What a nanobody needs to grip the helix and strand of an AsnC family regulator

The most distinctive residue at this site is a serine on a strand of the target. Small and polar, it sits among greasy neighbors, and its backbone is available to pair with a binder's loop. The target is an AsnC family transcriptional regulator, one of a family of prokaryotic DNA-binding proteins, and the sequence used here may be only one domain of it. The binder is a nanobody. Every structure and every outcome described here is computed, not measured: candidates are judged from modelled complexes and how convincing their interfaces look, and whether any of them really binds is unknown.

Target sequence: MTALDRIDLHLLAVLQTEGRITNAELAERVNLSPSACLRRLQRLEADQVVTGYAAQVDPLAVGLGLQAFVRVQLVKHEAEVIERFVERVNGWDEVVACHALTGDMDYLLHVYVADLADFSRFLLDRLLNAAGVADVNSSFVLRTVKRSPSLPLPRAENPPSPSHNVAGNRR
Starting nanobody sequence: DVQLQESGGGLVQAGGSLRLSCAASGSIDDMILVGWWRQAPGKEREFVARILLSDDTELADSVKGRFTISIDSAENTLALQMNRLKPEDTAVYYCFAFNFRFYWGQGTQVTVSS

Modelled complex:
Amino acid sequence: MTALDRIDLHLLAVLQTEGRITNAELAERVNLSPSACLRRLQRLEADQVVTGYAAQVDPLAVGLGLQAFVRVQLVKHEAEVIERFVERVNGWDEVVACHALTGDMDYLLHVYVADLADFSRFLLDRLLNAAGVADVNSSFVLRTVKRSPSLPLPRAENPPSPSHNVAGNRR
Amino acid sequence: DVQLQESGGGLVQAGGSLRLSCAASGSIDDMILVGWWRQAPGKEREFVARILLSDDTELADSVKGRFTISIDSAENTLALQMNRLKPEDTAVYYCFAFNFRFYWGQGTQVTVSS
Repeated sequence: MTALDRIDLHLLAVLQTEGRITNAELAERVNLSPSACLRRLQRLEADQVVTGYAAQVDPLAVGLGLQAFVRVQLVKHEAEVIERFVERVNGWDEVVACHALTGDMDYLLHVYVADLADFSRFLLDRLLNAAGVADVNSSFVLRTVKRSPSLPLPRAENPPSPSHNVAGNRR
Repeated sequence: DVQLQESGGGLVQAGGSLRLSCAASGSIDDMILVGWWRQAPGKEREFVARILLSDDTELADSVKGRFTISIDSAENTLALQMNRLKPEDTAVYYCFAFNFRFYWGQGTQVTVSS
């Protein structure tokens, strides 16, 4: 895997906000020929720096009116309990993200459902039926204050100018 | 922090009735969700009945027409009236409550003899 250079970071910055950009438009934005741009993009994809492309969907427009963050603690931290829980969570379409956390709770689930009745069914039919769940603590999202599809990419540094006169005379 | 305690379980003949009660240390009327589930030996937990927002009731298909769930606000208890009991209703019955955290009791045994 080759280290990312300034052009690679610029490609990523554009792609994070304009996933439908054509290769010709992308090449123009980063001052490359179309063929050079394509080769770089293909390398970024092959190296899994770019992991995929997807549309962003408004949850309200598709009837998902309740968003929740659900903190889960398991009864035991044995590998078998963890593996079964993770396997079940990966099959639950309502859960769009699941993170193993440090601290008092073991997992944080990001959940979308239509309404409170659907959330109660998620709790009763899925989450609390999973073996090993000891504690559940939920927060409903009242309003999304900030959501960014983009990672804060590091700035590519200009190559440091050689320090003039480090070993020599001054100018 | 809510503590729940079930009572009213026991042995009953098929066709009989039992009334389960669940006492809560916090106000049941303030809970988003309250209800009952059950677990028979060697089987997965089974949803029985719940009340959402103190007035929206749902029962499992297997108990519709036989069981009734209600809140007694004056006594601060959740009740499950179980009529026309069948041997397959034999289980430990658990009261649960949800108000952003999930709470459940230790359970009460119901045994229905044929």

Residues are numbered sequentially along each chain, so the nanobody numbers are not a standard antibody scheme. The serine is the target's S138, on a strand running from A134 to F140. Beside that strand lies a helical surface rich in leucine: L116, L123, L124 and L128, with A117, F119 and S120 among them. In the starting model, the nanobody lays its third loop (CDR3) along the strand, while CDR1 and CDR2 cover the helical side. Each candidate below changes the template, which is the best design so far.

The first candidate changes F to R at position 96 and F to L at position 100, both in CDR3. It ranks far worse than the template, which stays as it was. In the template, F96 rests against the target's L124, and F100 lies on S138 and F140 while its backbone pairs with that of S138. With both changes in, the model no longer places the nanobody reliably, so no new contacts can be read. A likely reason is that R96 brings a charge to a greasy leucine, though L100 also gives up an aromatic ring, and the two effects can't be separated.

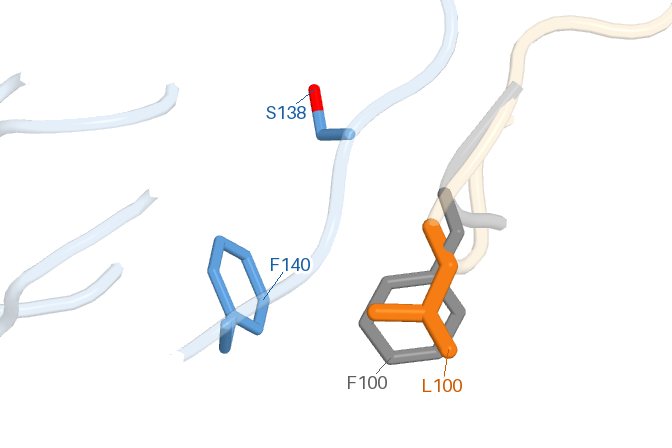
The F to L change at position 100, with the old side chain in gray, the new one in orange and the target's S138 and F140 in blue. Only one of the repeated predictions is pictured each time, with dashes for its possible hydrogen bonds; the text goes by what most predictions agree on, which may be fewer bonds.

The next candidate makes four changes: L to F at position 52, E to G at 58, F to L at 100 and F to K at 102. It is predicted to be strongly deleterious, and the template is kept. L52, in CDR2, touches the target's L116 and A117; E58, also in CDR2, forms a salt bridge with R121; F102 sits on L124 and L128 and pairs through its backbone with V136. The predicted pose is lost, so which change matters most stays open. K102 probably suits this place poorly, since it puts a charge where the neighbors are leucines.

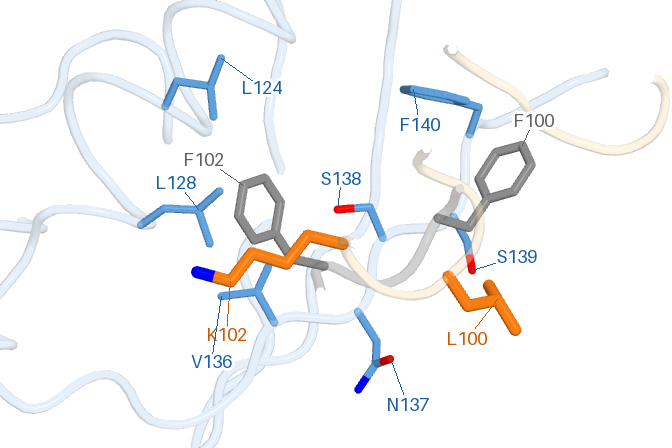
The F to L change at position 100 and the F to K change at position 102, shown with target residues including L124, L128, V136, S138 and F140.

A smaller set follows: L to V at position 52 and F to Y at position 100. This pair is computed to be highly unfavorable, so the template is unchanged. Both are modest on paper. V52 is a slightly shorter greasy side chain facing L116 and A117, and Y100 keeps the ring that lies on S138 and F140 but adds a hydroxyl. Even so, the model offers no dependable placement. The added polarity beside F140 may be unwelcome, but the contacts alone can't settle it.

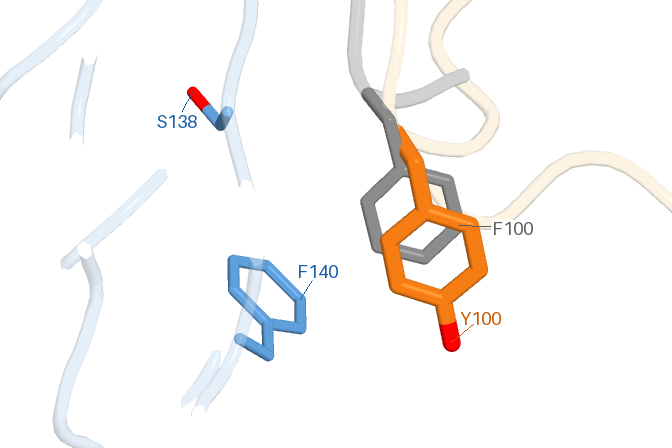
The F to Y change at position 100, beside the target's S138 and F140.

Another candidate changes R to S at position 101 and F to I at position 102, neighbors in CDR3. It ranks better than the template and replaces it. R101 had a salt bridge with the target's D135 and lay against N137; S101 gives up the salt bridge and hydrogen-bonds with N137 instead. I102 keeps the backbone pairing with V136 and the contact with L128, leaves L124, and gains contact with the side of V136. One inference is that a compact, greasy I102 suits this spot beside the strand, but the two changes arrive together and share the credit.

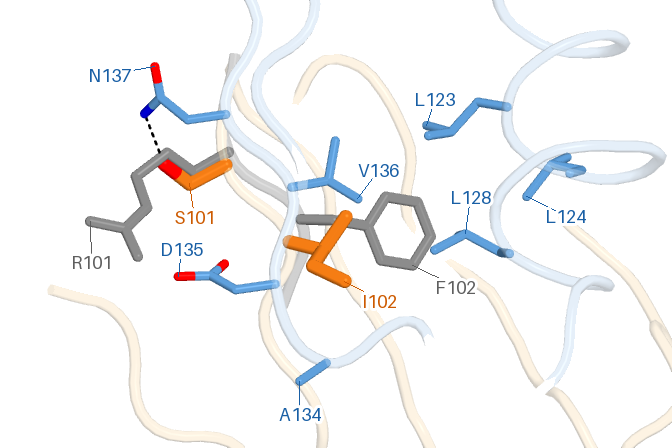
The R to S change at position 101 and the F to I change at position 102, with target residues including L128, D135, V136 and N137.

On this new template, the next candidate changes R to I at position 50, L to Y at 52, F to V at 96 and F to L at 100. The prediction is strongly deleterious, and the template holds. R50 and F96 both lie against L124, L52 touches A117, and F100 covers F140 while pairing with the S138 backbone. No trustworthy pose survives. Two of the four changes remove aromatic rings from CDR3, which plausibly thins the greasy contact with the target, though Y52 and I50 may contribute too.

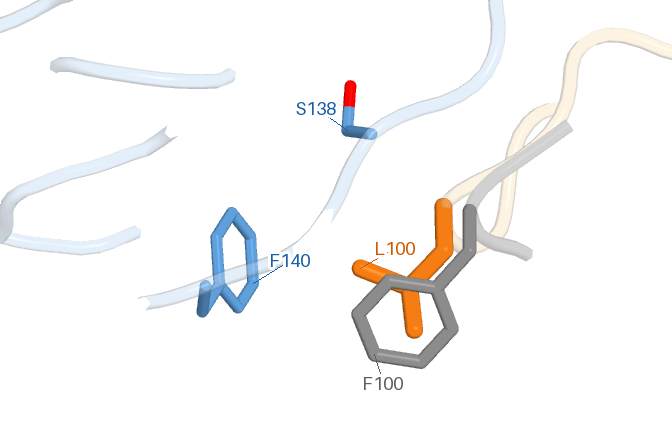
The F to L change at position 100, beside the target's S138 and F140.

Next come L to M at position 33, T to I at 57, N to L at 99 and I to F at 102. Together they rank far worse, so nothing is carried forward. L33, in CDR1, touches the target's S120, while T57 and N99 have no steady contact with the target at all. I102 holds L128 and V136 and pairs with the V136 backbone. The nanobody's placement becomes uncertain. Bringing back the bulkier F102 is one possible cause, but the contacts don't single it out.

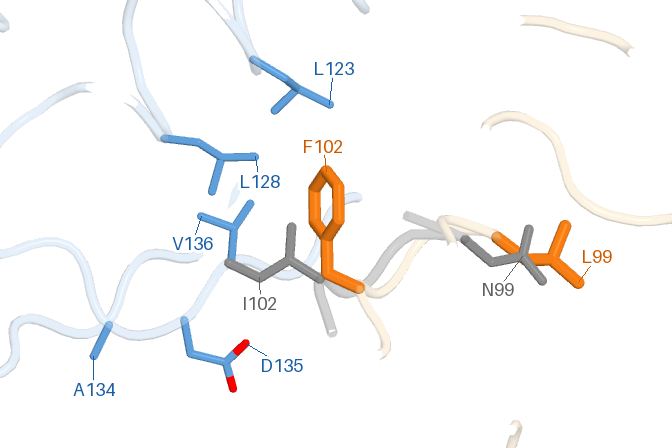
The N to L change at position 99 and the I to F change at position 102, with target residues including L123, L128, D135 and V136.

A further candidate changes I to N at position 32, L to A at 52, E to P at 58 and S to T at 101. It is computed to be highly unfavorable, and the template stays. I32, in CDR1, sits on L116, and L52 sits on A117; S101 hydrogen-bonds with N137, while E58 has no steady partner in this template. The pose is again unreliable. N32 is polar and A52 is small, so the likeliest reading is a loss of greasy contact on the helical side, with P58 and T101 as possible accomplices.

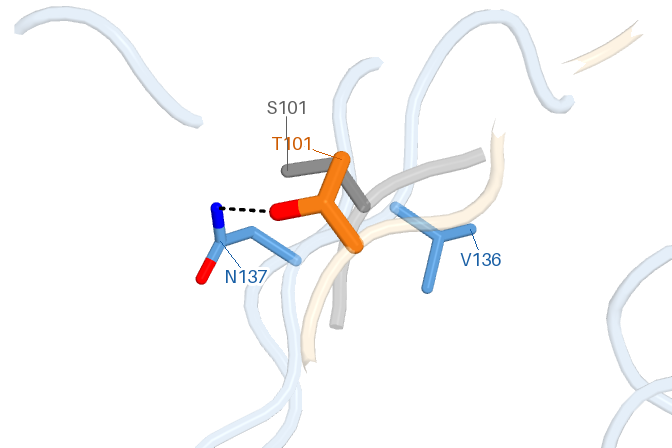
The S to T change at position 101, beside the target's V136 and N137.

The following candidate changes M to L at position 31, L to D at 53, T to I at 57 and F to Y at 98. It is predicted to be beneficial and becomes the template. Positions 31 and 57 have no steady contact with the target before or after. D53 keeps only a marginal touch on L116, where L53 had sat more firmly. Y98 still lies on F119 and L123, and now hydrogen-bonds with S138; F100 also gains a backbone hydrogen bond to S138. A tyrosine plausibly suits a place that is greasy on one side and polar on the other, but no candidate tests Y98 alone.

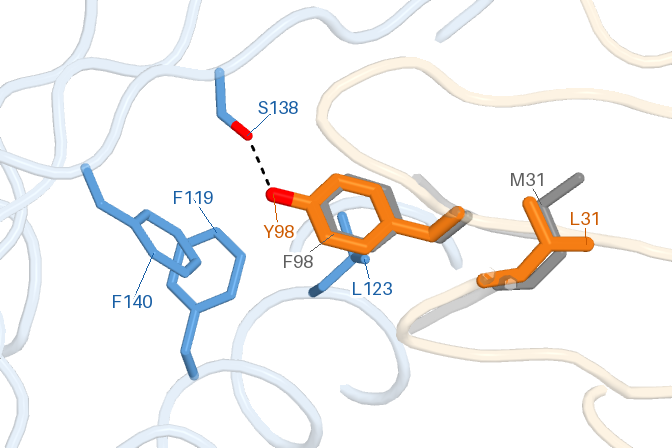
The M to L change at position 31 and the F to Y change at position 98, with the target's F119, L123, S138 and F140.

Now S goes to R at position 101 and I to F at position 102, restoring the starting residues at both places. The candidate ranks worse, so S101 and I102 remain. This time the pose is readable. R101 regains its salt bridge with D135, and F102 reaches L123, L124, L128 and V136, with the framework's W104 adding contact with L128. Yet F102 no longer shows the backbone pairing with V136, and F100 loses one of its backbone hydrogen bonds to S138. The inference is that extra bulk and charge don't make up for poorer pairing with the strand.

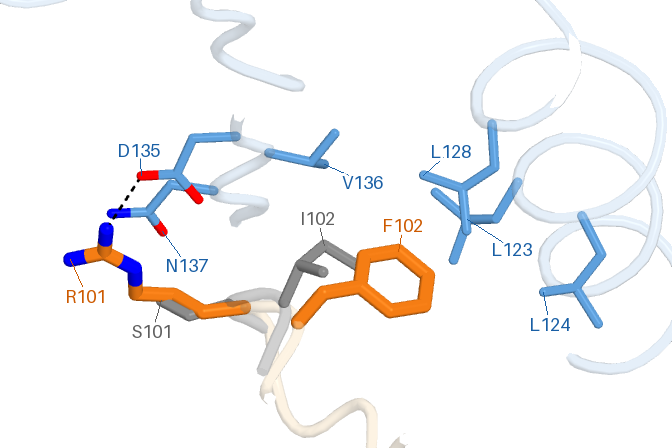
The S to R change at position 101 and the I to F change at position 102, with target residues including L124, L128, D135, V136 and N137.

The next candidate changes L to I at position 33 and E to A at position 58. It ranks better and becomes the new template. I33 keeps the contact with S120 that L33 had. E58 had only a faint contact with R121, and A58 has none; R50, the nanobody's own arginine, is also no longer close to the like-charged R121. Removing a charge that had no firm partner may cost little, but the contacts don't fully explain the gain or divide it between the two changes.

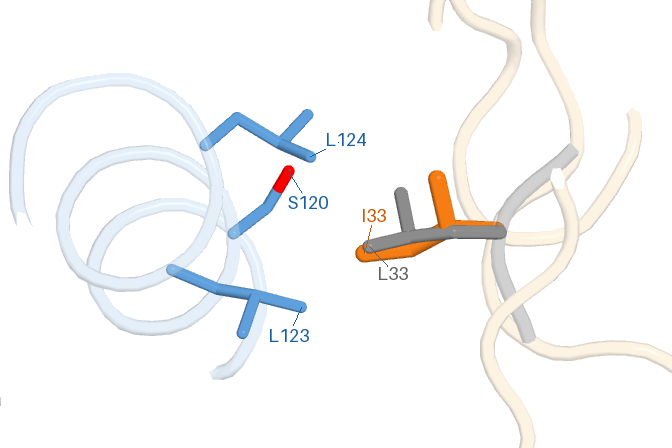
The L to I change at position 33, with the target's S120, L123 and L124.

Four changes come next: R to K at position 50, D to P at 53, F to L at 96 and F to Y at 100. The result is predicted to be strongly deleterious, and the template is retained. In this template, R50 hydrogen-bonds with S120 and lies along L124, F96 covers L124 and L128, and F100 makes two kinds of backbone hydrogen bond with S138 while resting on S138 and F140. D53 hardly meets the target. With all four changed, the pose can't be trusted. Losing the F96 ring from the leucines is a reasonable suspect, but not a proven one.

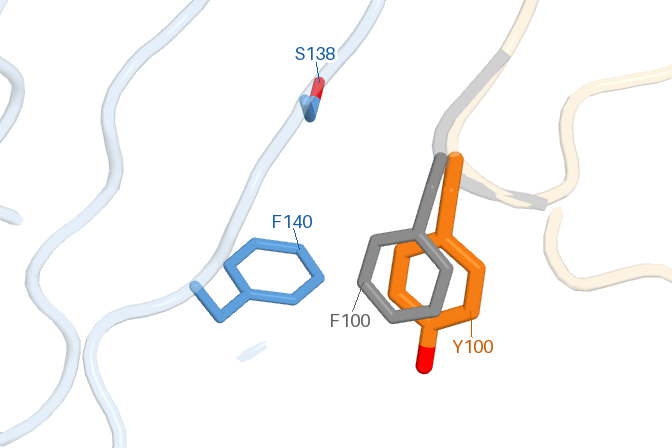
The F to Y change at position 100, beside the target's S138 and F140.

A two-change candidate has L to Y at position 52 and F to Y at position 96. It is computed to be far less favorable than the template, which stays. L52 nestles against L116, A117 and S120, and F96 against L124 and L128. The model loses its confident placement. Both changes introduce a hydroxyl next to greasy residues, and Y52 is also much larger than the leucine it replaces, so crowding or buried polarity could be to blame.

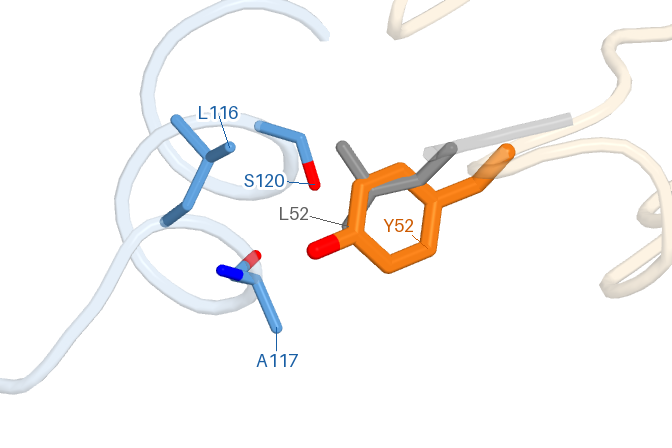
The L to Y change at position 52, with the target's L116, A117 and S120.

Then come I to L at position 33, R to T at 50, F to L at 96 and I to V at 102. The set ranks far worse, and the template is kept, although here the contacts can be read. L33 leaves S120 for a slight touch on L124. T50 stays on L124 but loses the hydrogen bond with S120. L96 keeps only a weak hold on L128, and V102 retains L128, V136 and its backbone pairing but drops D135. The common thread is smaller side chains covering less of the target, which probably explains much of the fall.

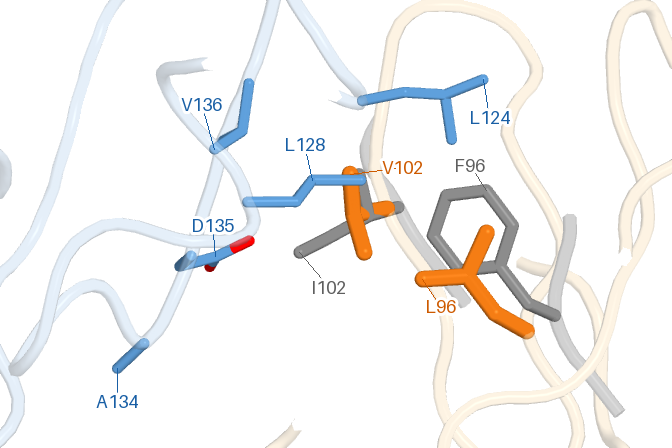
The F to L change at position 96 and the I to V change at position 102, with the target's L124, L128, A134, D135 and V136.

Another pair changes F to W at position 100 and I to N at position 102. It is predicted to be strongly deleterious, leaving the template alone. W100 keeps the backbone pairing with S138 and the contact with F140, but no longer rests on S138. N102 still pairs with the V136 backbone, and its side chain adds hydrogen bonds to the backbone of A134 and V136, yet its contact with L128 is gone. Trading greasy contact for polar contact seems a poor bargain here, though W100 may share the blame.

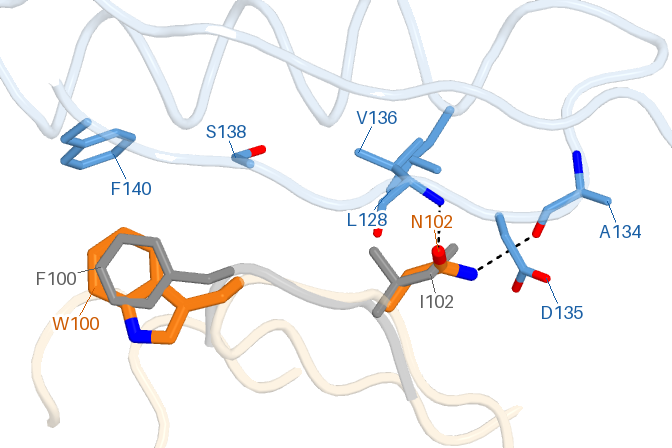
The F to W change at position 100 and the I to N change at position 102, with target residues including L128, V136, S138 and F140.

The next candidate changes D to L at position 53, Y to F at 98, F to G at 100 and I to F at 102. It ranks far worse, and the template stands. F98 lies on F119, L123 and S138 but gives up the hydrogen bond with S138. G100 keeps the backbone pairing with S138 and nothing more. F102 touches more leucines but loses its pairing with V136, and L53 meets L116 no better than D53 did. The missing side chain at position 100 is the plainest loss, since backbone pairing remains without the contact on F140.

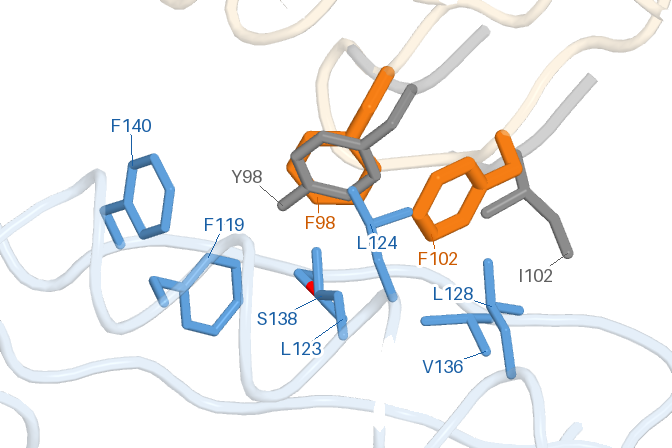
The Y to F change at position 98 and the I to F change at position 102, with target residues including F119, L123, L128, V136 and S138.

Four CDR3 changes follow: F to W at position 96, Y to F at 98, F to W at 100 and S to H at 101. The computed result is highly unfavorable, so the template remains. W96 actually touches more, reaching L123, L124 and L128. But F98 and H101 lose their hydrogen bonds with S138 and N137, W100 keeps F140 but not its contact with the side of S138, and the framework's R45 loses its hydrogen bond to the backbone of L128. A likely reading is that added bulk disturbs the polar contacts around it.

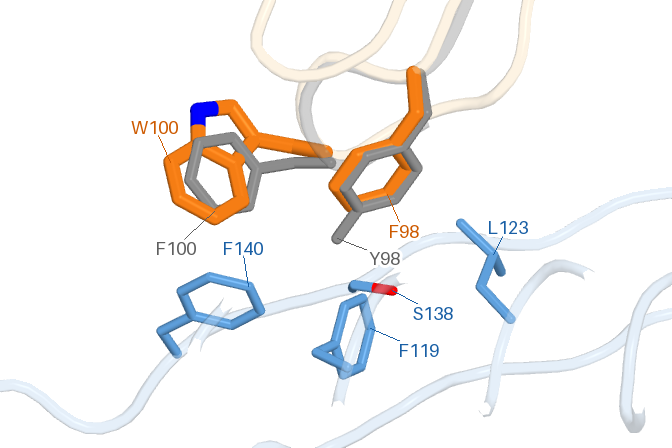
The Y to F change at position 98 and the F to W change at position 100, with the target's F119, L123, S138 and F140.

A further pair changes F to L at position 100 and I to R at position 102. It ranks far worse than the template, which is unchanged. F100 anchors on S138 and F140, and I102 on L128, D135 and V136, both with backbone pairing. Neither set of contacts can be confirmed afterwards, because the pose is unreliable. R102 would bring a charge close to L128, a probable penalty, on top of whatever is lost with the F100 ring.

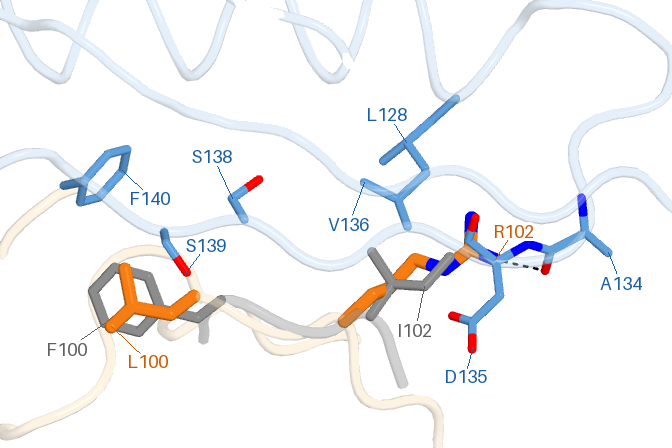
The F to L change at position 100 and the I to R change at position 102, with target residues including L128, D135, V136, S138 and F140.

The last candidate changes L to I at position 52 and I to F at position 102. It is predicted to be strongly deleterious, and the template is kept. L52 lies on L116, A117 and S120, while I102 sits on L128, D135 and V136. Both replacements are greasy, yet the placement is no longer dependable. Shape, rather than greasiness, may be the issue, but the contacts can't say at which position.

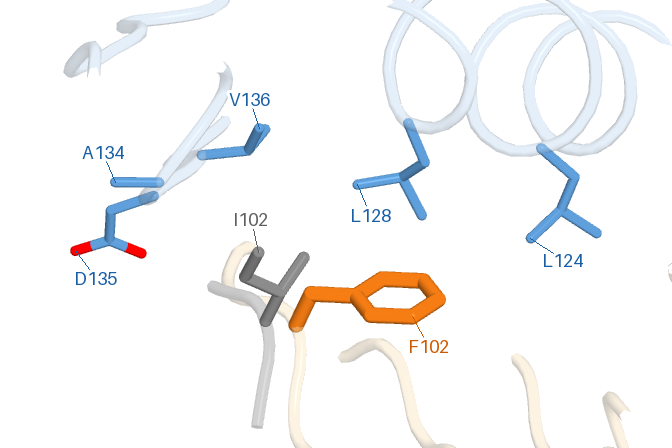
The I to F change at position 102, with the target's L124, L128, A134, D135 and V136.

The best design overall is therefore the template set by the candidate with I33 and A58. It is predicted to be far better than the starting nanobody, with a confident modelled interface.

Final nanobody sequence: DVQLQESGGGLVQAGGSLRLSCAASGSIDDLIIVGWWRQAPGKEREFVARILDSDDIALADSVKGRFTISIDSAENTLALQMNRLKPEDTAVYYCFAYNFSIYWGQGTQVTVSS

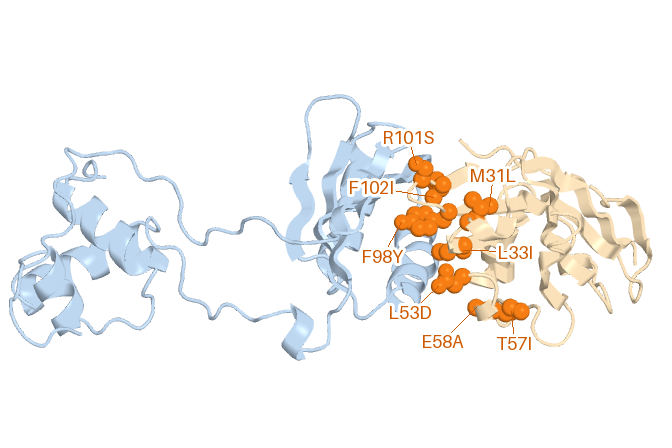
The whole final complex, with the target in pale blue, the nanobody in pale orange, and the side chains that differ from the start as orange spheres.

What does this target want from a binder? The predictions favor a CDR3 that pairs with the strand and fills the greasy ground beside it. Position 100 carries much of this: F is favored, and every set containing L, Y, W or G there ranks far worse, even when backbone pairing with S138 survives. Position 96 also favors F against L124 and L128; sets with R, V, L, Y or W all fall well short. At position 102, I is the best choice seen, joining greasy contact to V136 pairing, while F, V, N, K and R all appear in losing sets once I is in place or in its stead. Position 98 favors Y, which is aromatic for F119 and L123 and polar for S138. Position 101 favors small, polar S near N137, and a salt bridge with D135 is not needed for a good prediction.

On the helical side, the predictions favor L at position 52, against L116, A117 and S120; F, V, Y, A and I all appear in sets that rank far worse. I at position 32 and I at position 33 complete the greasy cover, and R50 is worth keeping for S120 and L124. Position 58 tolerates a small, neutral A, while position 53 needs no strong contact.

The things to avoid are charges facing the leucines, polar groups in place of greasy ones, and extra bulk that costs pairing with the strand. These lessons keep a shared doubt: every candidate changes at least two positions, so no single residue is proven decisive, even in prediction.